# Design review: a nanobody against a helix-turn-helix regulator

A lone methionine marks this site on a helix-turn-helix transcriptional regulator from Gammaproteobacteria, a largely helical surface that mixes aliphatic and polar side chains. All structures here are predicted, and every verdict on binding is computed from them rather than measured.

Target sequence: MTDGQSLLVYAPTFCPRDHWQRVLPGVRLFETSQHLPPPSDGHVLWLCSDLSDWQDVSQSWSRSGSRVVVLTREPQSGEMNLALASGARAYVPALANKEVFQQVGESVNSGGLWFPEDMLGNLLKMVSHALDKGTRRRVEVDLSMLTAREKEVALHASKGSTNRQIADALGITERTVKEHMGSVFRKLGVRDRMQLMLLVTGQRGAGEGNDVYQAQ

Starting nanobody: EVQLVESGGGVVQPGGSLRLSCAASGFTFSIYDMHWVRQAPGKGPEWVSSILQLVDIELYADSVKGRFTISRDNSKNTLYLQMNSLRPEDTALYYCARTPHLSLDPDEILPPIDYSSQGTLVTVSS

A model of the two together, with the target as the first chain:
Amino acid sequence: MTDGQSLLVYAPTFCPRDHWQRVLPGVRLFETSQHLPPPSDGHVLWLCSDLSDWQDVSQSWSRSGSRVVVLTREPQSGEMNLALASGARAYVPALANKEVFQQVGESVNSGGLWFPEDMLGNLLKMVSHALDKGTRRRVEVDLSMLTAREKEVALHASKGSTNRQIADALGITERTVKEHMGSVFRKLGVRDRMQLMLLVTGQRGAGEGNDVYQAQ
Amino acid sequence: EVQLVESGGGVVQPGGSLRLSCAASGFTFSIYDMHWVRQAPGKGPEWVSSILQLVDIELYADSVKGRFTISRDNSKNTLYLQMNSLRPEDTALYYCARTPHLSLDPDEILPPIDYSSQGTLVTVSS
């Protein structure tokens, strides 16, 4: 059972409505983004990538605090990268079973991420390779600028821990975790948790191999 | 519909500078990796530079490192290439391109391009 109102938007060309009503009981279905209500931080938006404007919708709703899950007919690395870049919290096969939809909903409602493990691992390898060849516009990250607590928060977050998991591990509140995360983002010049994960993984990069991450 | 429209080409003497622009529309510019590619007369396409969206990384071909600077302005949906210290061998048709990600082949920087502009001619001659 998810914490927020589930809304699902799909394209008319791919509409297995019975499936989604079964795996997401009580979901509100929409066949165009124009009929969606205004985004709210109480929403989980299940967004089919068949929808022609799905990238703009994902970006707009993510920026408004909604938790976006991109549903795909066939997972592809390029599409997953666009889902990540637009702020989606998850990338999931549209015809996944009920248990998967429930786990994804629970993860994103807890501040977690859900992406195919193999594809995320390949993305992290590509980022690491690019960092070896590229010129960064920002100065290489200096973790010594973080306080001890901020460093602990950043390292847990880079491994995919939810805010609740970090709070429990460190004996602090989720609110305090969010405050530390905000300071970490500012000090390291990253815009969100995904960019933090990519930055930390990339710095550990070519000489050590990359860990594969899967969001909880 | 996806459009990439470049401008800023022209004729310049060796040692000169030009700034190319590529205006994007019809897609969510801010989430794509963007590239500059050039094609000299009688030759195949040559990758010049890339700017990645997920991390703040700029990549350059060895032949242009230190002379060219790629940048983007997501608020204006525009990609730029500042070209300094131009040489006759920089003469080419320059076009911009988008990709959803970098190449999976570690020896290849430019993945299959899904959209590119028509190009603007840069001529460097004395």

The starting nanobody is the first incumbent, the running best on which each variant is built and against which it is judged. Mutations always belong to the binder.

## D56F

Binder D56 forms a salt bridge with target R138. Replacing it with phenylalanine is predicted to be damaging. The ring still rests against R138 but cannot pair with its charge, which probably explains the loss. D56 stays.

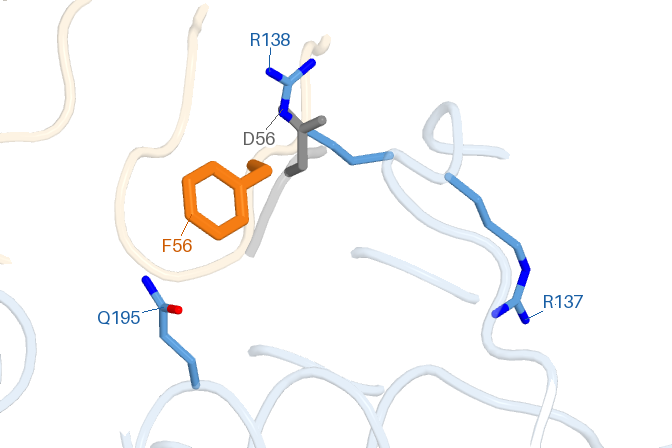
D56F near target R137, R138 and Q195, with the old side chain gray, the new one orange and target residues blue. Only one of the repeated predictions is pictured each time, with dashes for its possible hydrogen bonds; only those that persist from model to model count as bonds in the text.

## P100A

Binder P100 lies against target G78 and L82, and its backbone hydrogen-bonds to N81. Alanine is superior by the score and joins the incumbent. It keeps both packing contacts but loses the hydrogen bond, so the contacts do not explain the gain.

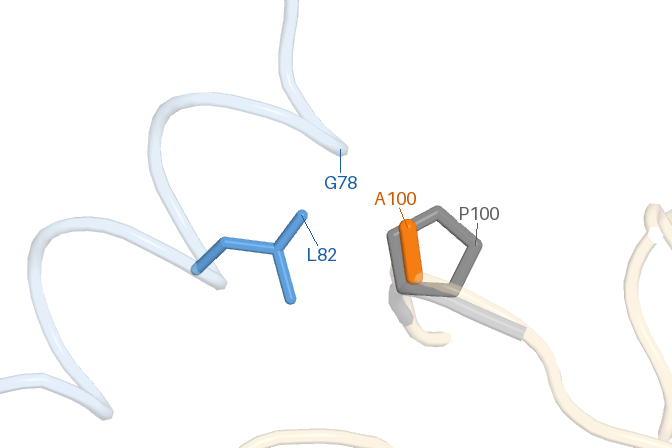
P100A beside target G78 and L82.

## L102P

The leucine at binder position 102 touches target M126 and V127. Proline is predicted to be advantageous and is carried forward. It meets target N81 and L82 instead, with a backbone hydrogen bond to N81. Binder H101 and L104 gain contacts while L54 and L59 lose some, suggesting that proline helps by reshaping the loop.

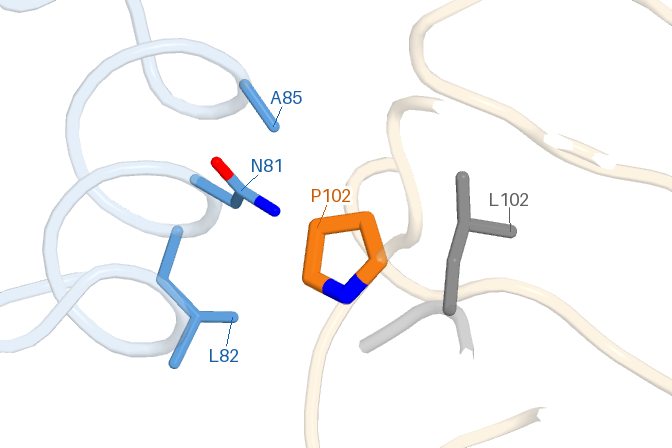
L102P with target N81, L82 and A85, the old binder overlaid on the new pose.

## I57V

Binder I57 contacts target A130 and G134. Shortening it to valine is predicted to be tolerated, and the incumbent stands. Valine has no steady partner, but new contacts elsewhere, including binder V55 with target M126, may compensate.

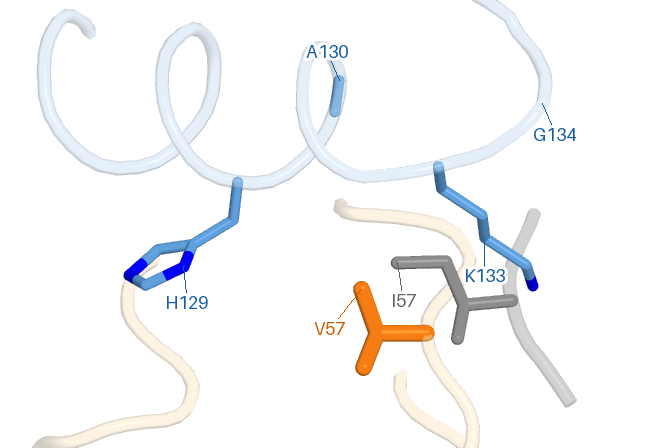
I57V near target H129, A130, K133 and G134.

## L104T

Binder L104 sits against target N81, L123 and M126. Threonine scores about level and is not adopted. The pose shifts, and T104 hydrogen-bonds to target N81 while touching M119 and L123. Binder D107 loses its hydrogen bond to target H129, so gains and losses plausibly cancel.

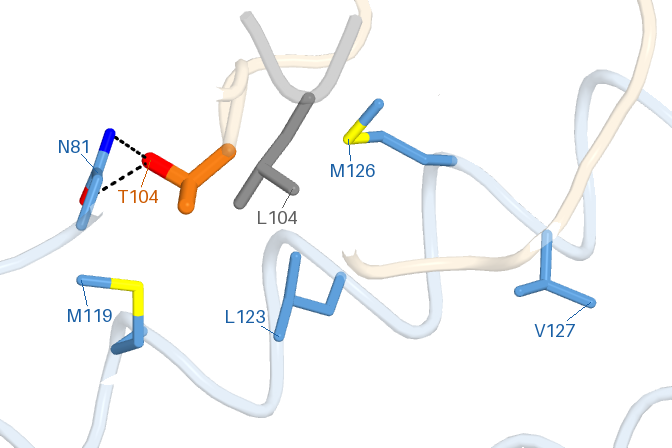
L104T among target N81, M119, L123, M126 and V127.

## I57V/L104P/P112N

In the incumbent, I57 touches target A130 and G134, L104 touches target N81, L123 and M126, and P112 has no steady partner. The triple variant is superior by the score and becomes the incumbent.

V57 now meets target L131 and G134, P104 lies along target M126, H129 and A130, and N112 makes no lasting contact. Another proline may stiffen the loop against this helix, but no single mutation can take the credit.

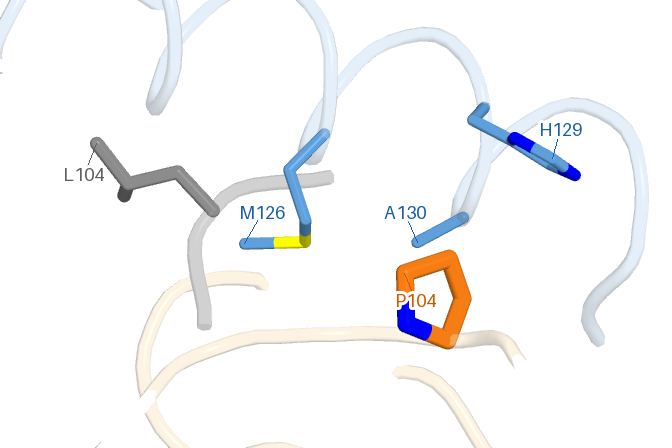
L104P with target M126, H129 and A130, the old binder overlaid on the new pose.

## V57I/P102F

Binder V57 contacts target L131 and G134, while P102 now rests on target N81, L123 and M126. Together the mutations are predicted to be advantageous, and both are kept.

The restored I57 touches target A130 and L131, and F102 spans target L123, M126, V127 and A130. These last residues form a nonpolar helix face that should suit a broad aromatic ring, although the two mutations' effects are not separated.

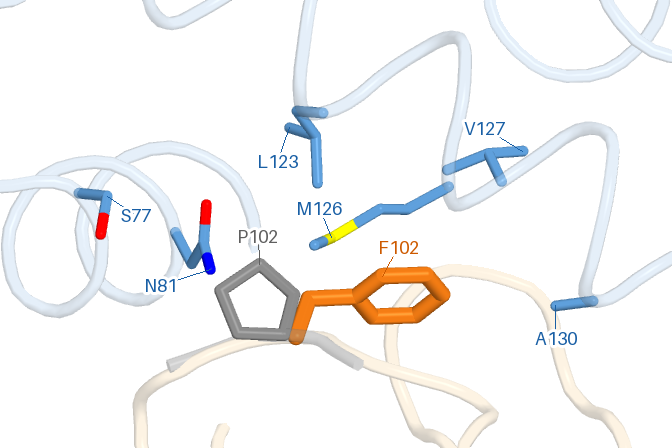
P102F with target S77, N81, L123, M126, V127 and A130.

## I31T

Binder I31 nestles among target Q55, L82, A85 and S86. With threonine, the variant is far inferior by the score, so I31 stays. The prediction settles on no reliable arrangement from which to read new contacts. A smaller, polar side chain probably fills this partly hydrophobic hollow poorly.

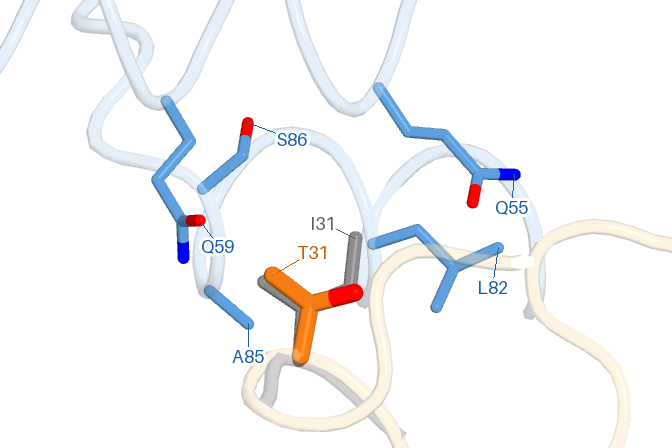
I31T overlaid on the earlier pose, with target Q55, Q59, L82, A85 and S86.

## L52Y

Binder L52 only grazes target A130. Tyrosine is predicted to be tolerated, leaving the incumbent unchanged. It finds no steady partner, and binder E58 loses its backbone hydrogen bond to target T135. Neither the grazing contact nor that bond seems essential.

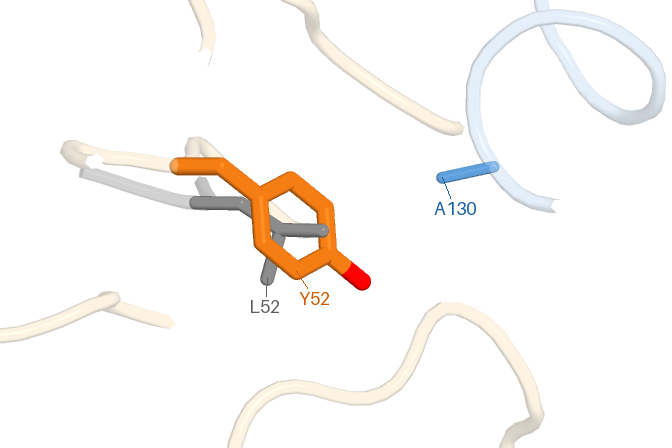
L52Y near target A130.

## D56W

In this incumbent, D56 no longer makes steady contact with the target. Tryptophan leaves the score about the same and is not retained. It leans on target R138, and binder V55 gains target L199. The contrast with D56F probably reflects context: this time there is no salt bridge to lose.

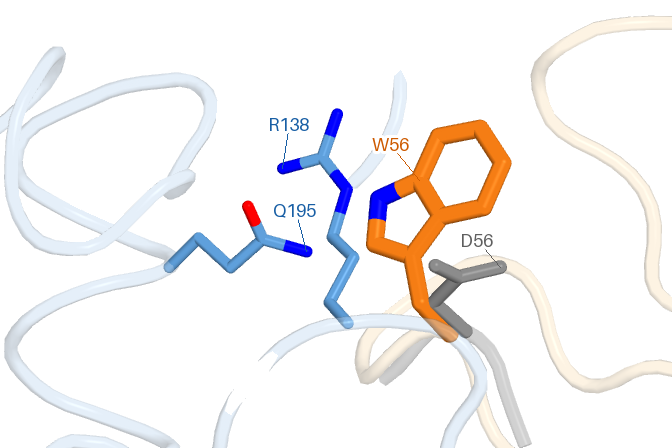
D56W near target R138 and Q195.

## A100V

Binder A100 touches target G78 and L82, and by now its backbone hydrogen bond to N81 has returned. Valine is predicted to be tolerated, and alanine stays. V100 keeps the packing without the bond, suggesting room for a little more bulk but no reward for it.

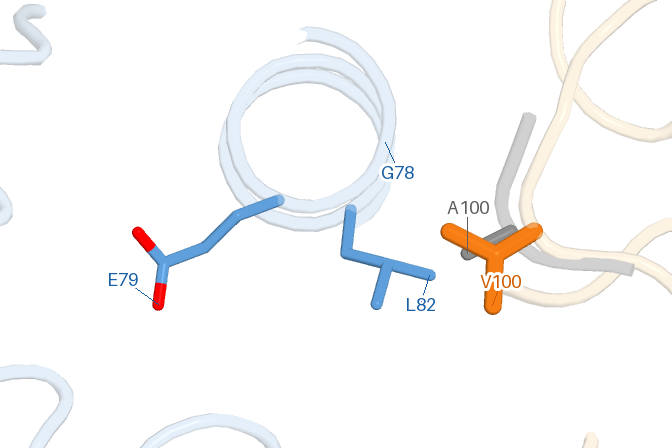
A100V beside target G78, E79 and L82.

## S103H

Binder S103 makes only glancing contact with target M126. The histidine variant is inferior by the score and is dropped. H103 is just as peripheral, while binder D56 gains a salt bridge to target R137 and binder H101 reaches target S77 and G78. These contacts leave the decline unexplained.

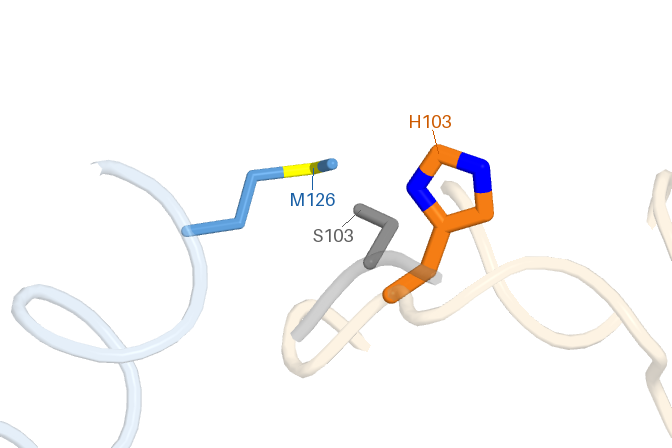
S103H near target M126.

## A100T

Threonine replaces binder A100, which lies against target G78 and L82 and hydrogen-bonds through its backbone to N81. The mutation is predicted to be neutral, so the incumbent holds. All these interactions persist, consistent with a position that accepts several compact side chains.

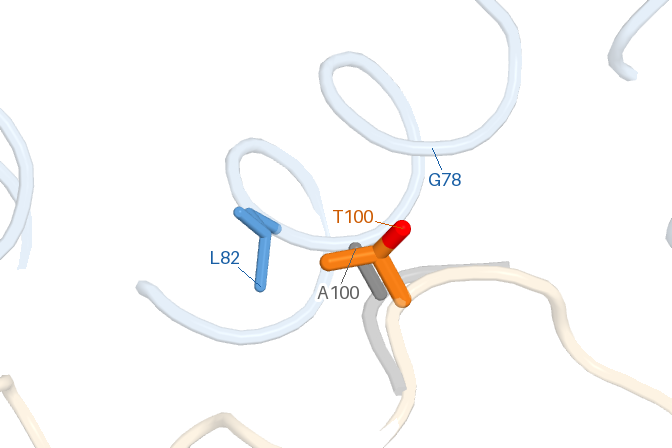
A100T beside target G78 and L82.

## L52Y/I57S

Binder L52 brushes target A130, and binder I57 rests on A130 and L131. This pair of mutations is predicted to be severely damaging, and neither is kept. The pose shifts, neither new residue holds a steady contact, and binder L54 and F102 lose target L198 and A130, respectively.

Because L52Y alone is tolerated, suspicion falls on I57S or the combination. Valine is tolerated at 57 in an earlier incumbent even without steady contacts, so serine's polarity or smaller size may matter more than any one lost contact.

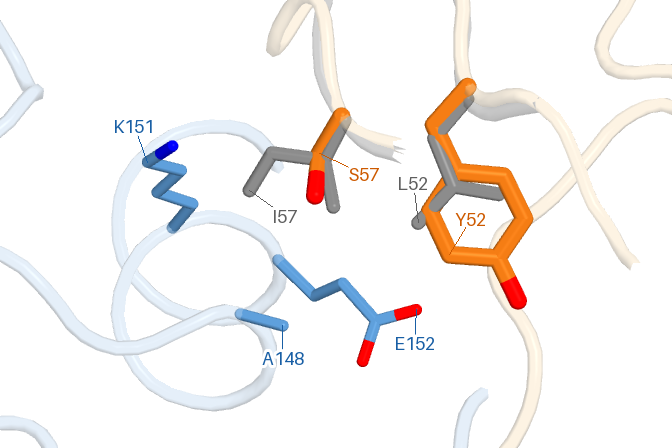
L52Y/I57S with target A148, K151 and E152, the old binder overlaid on the new pose.

## P100A/L102F/L104P/P112N

The best design is the incumbent formed by V57I/P102F, which carries these four net mutations. It is far superior to the start by the score, and its interface is predicted with confidence.

Final nanobody: EVQLVESGGGVVQPGGSLRLSCAASGFTFSIYDMHWVRQAPGKGPEWVSSILQLVDIELYADSVKGRFTISRDNSKNTLYLQMNSLRPEDTALYYCARTAHFSPDPDEILPNIDYSSQGTLVTVSS

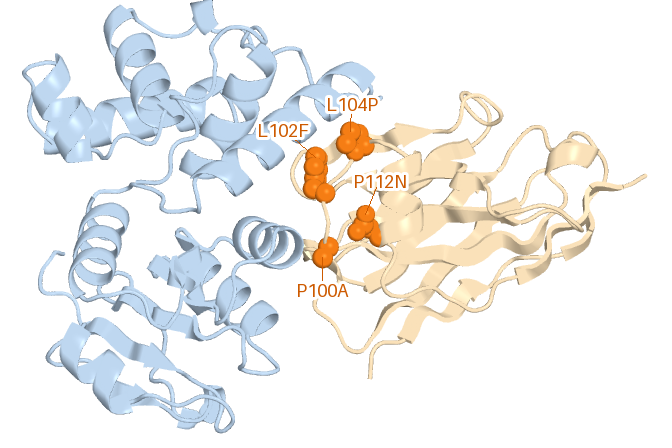
The final complex, with the target pale blue, the binder pale orange and side chains that differ from the start as orange spheres.

## What the target wants

The predictions favor nonpolar coverage of two helical patches. Around target L82 and A85, they favor binder I31 and a compact residue at 100, whether alanine, valine or threonine. Along target L123 to L131, they favor the combination of aromatic F102, P104 and aliphatic I57.

Binder Y32, L54 and V55 extend the packing, while T28, S30 and Y32 hydrogen-bond to target D56, Q59 and Q55, respectively. No variant tests these positions.

The predictions disfavor threonine at binder position 31, serine at 57 alongside Y52, histidine at 103, and phenylalanine at 56 when it displaces a salt bridge. Extra bulk at 52, 56 or 100 brings no computed benefit.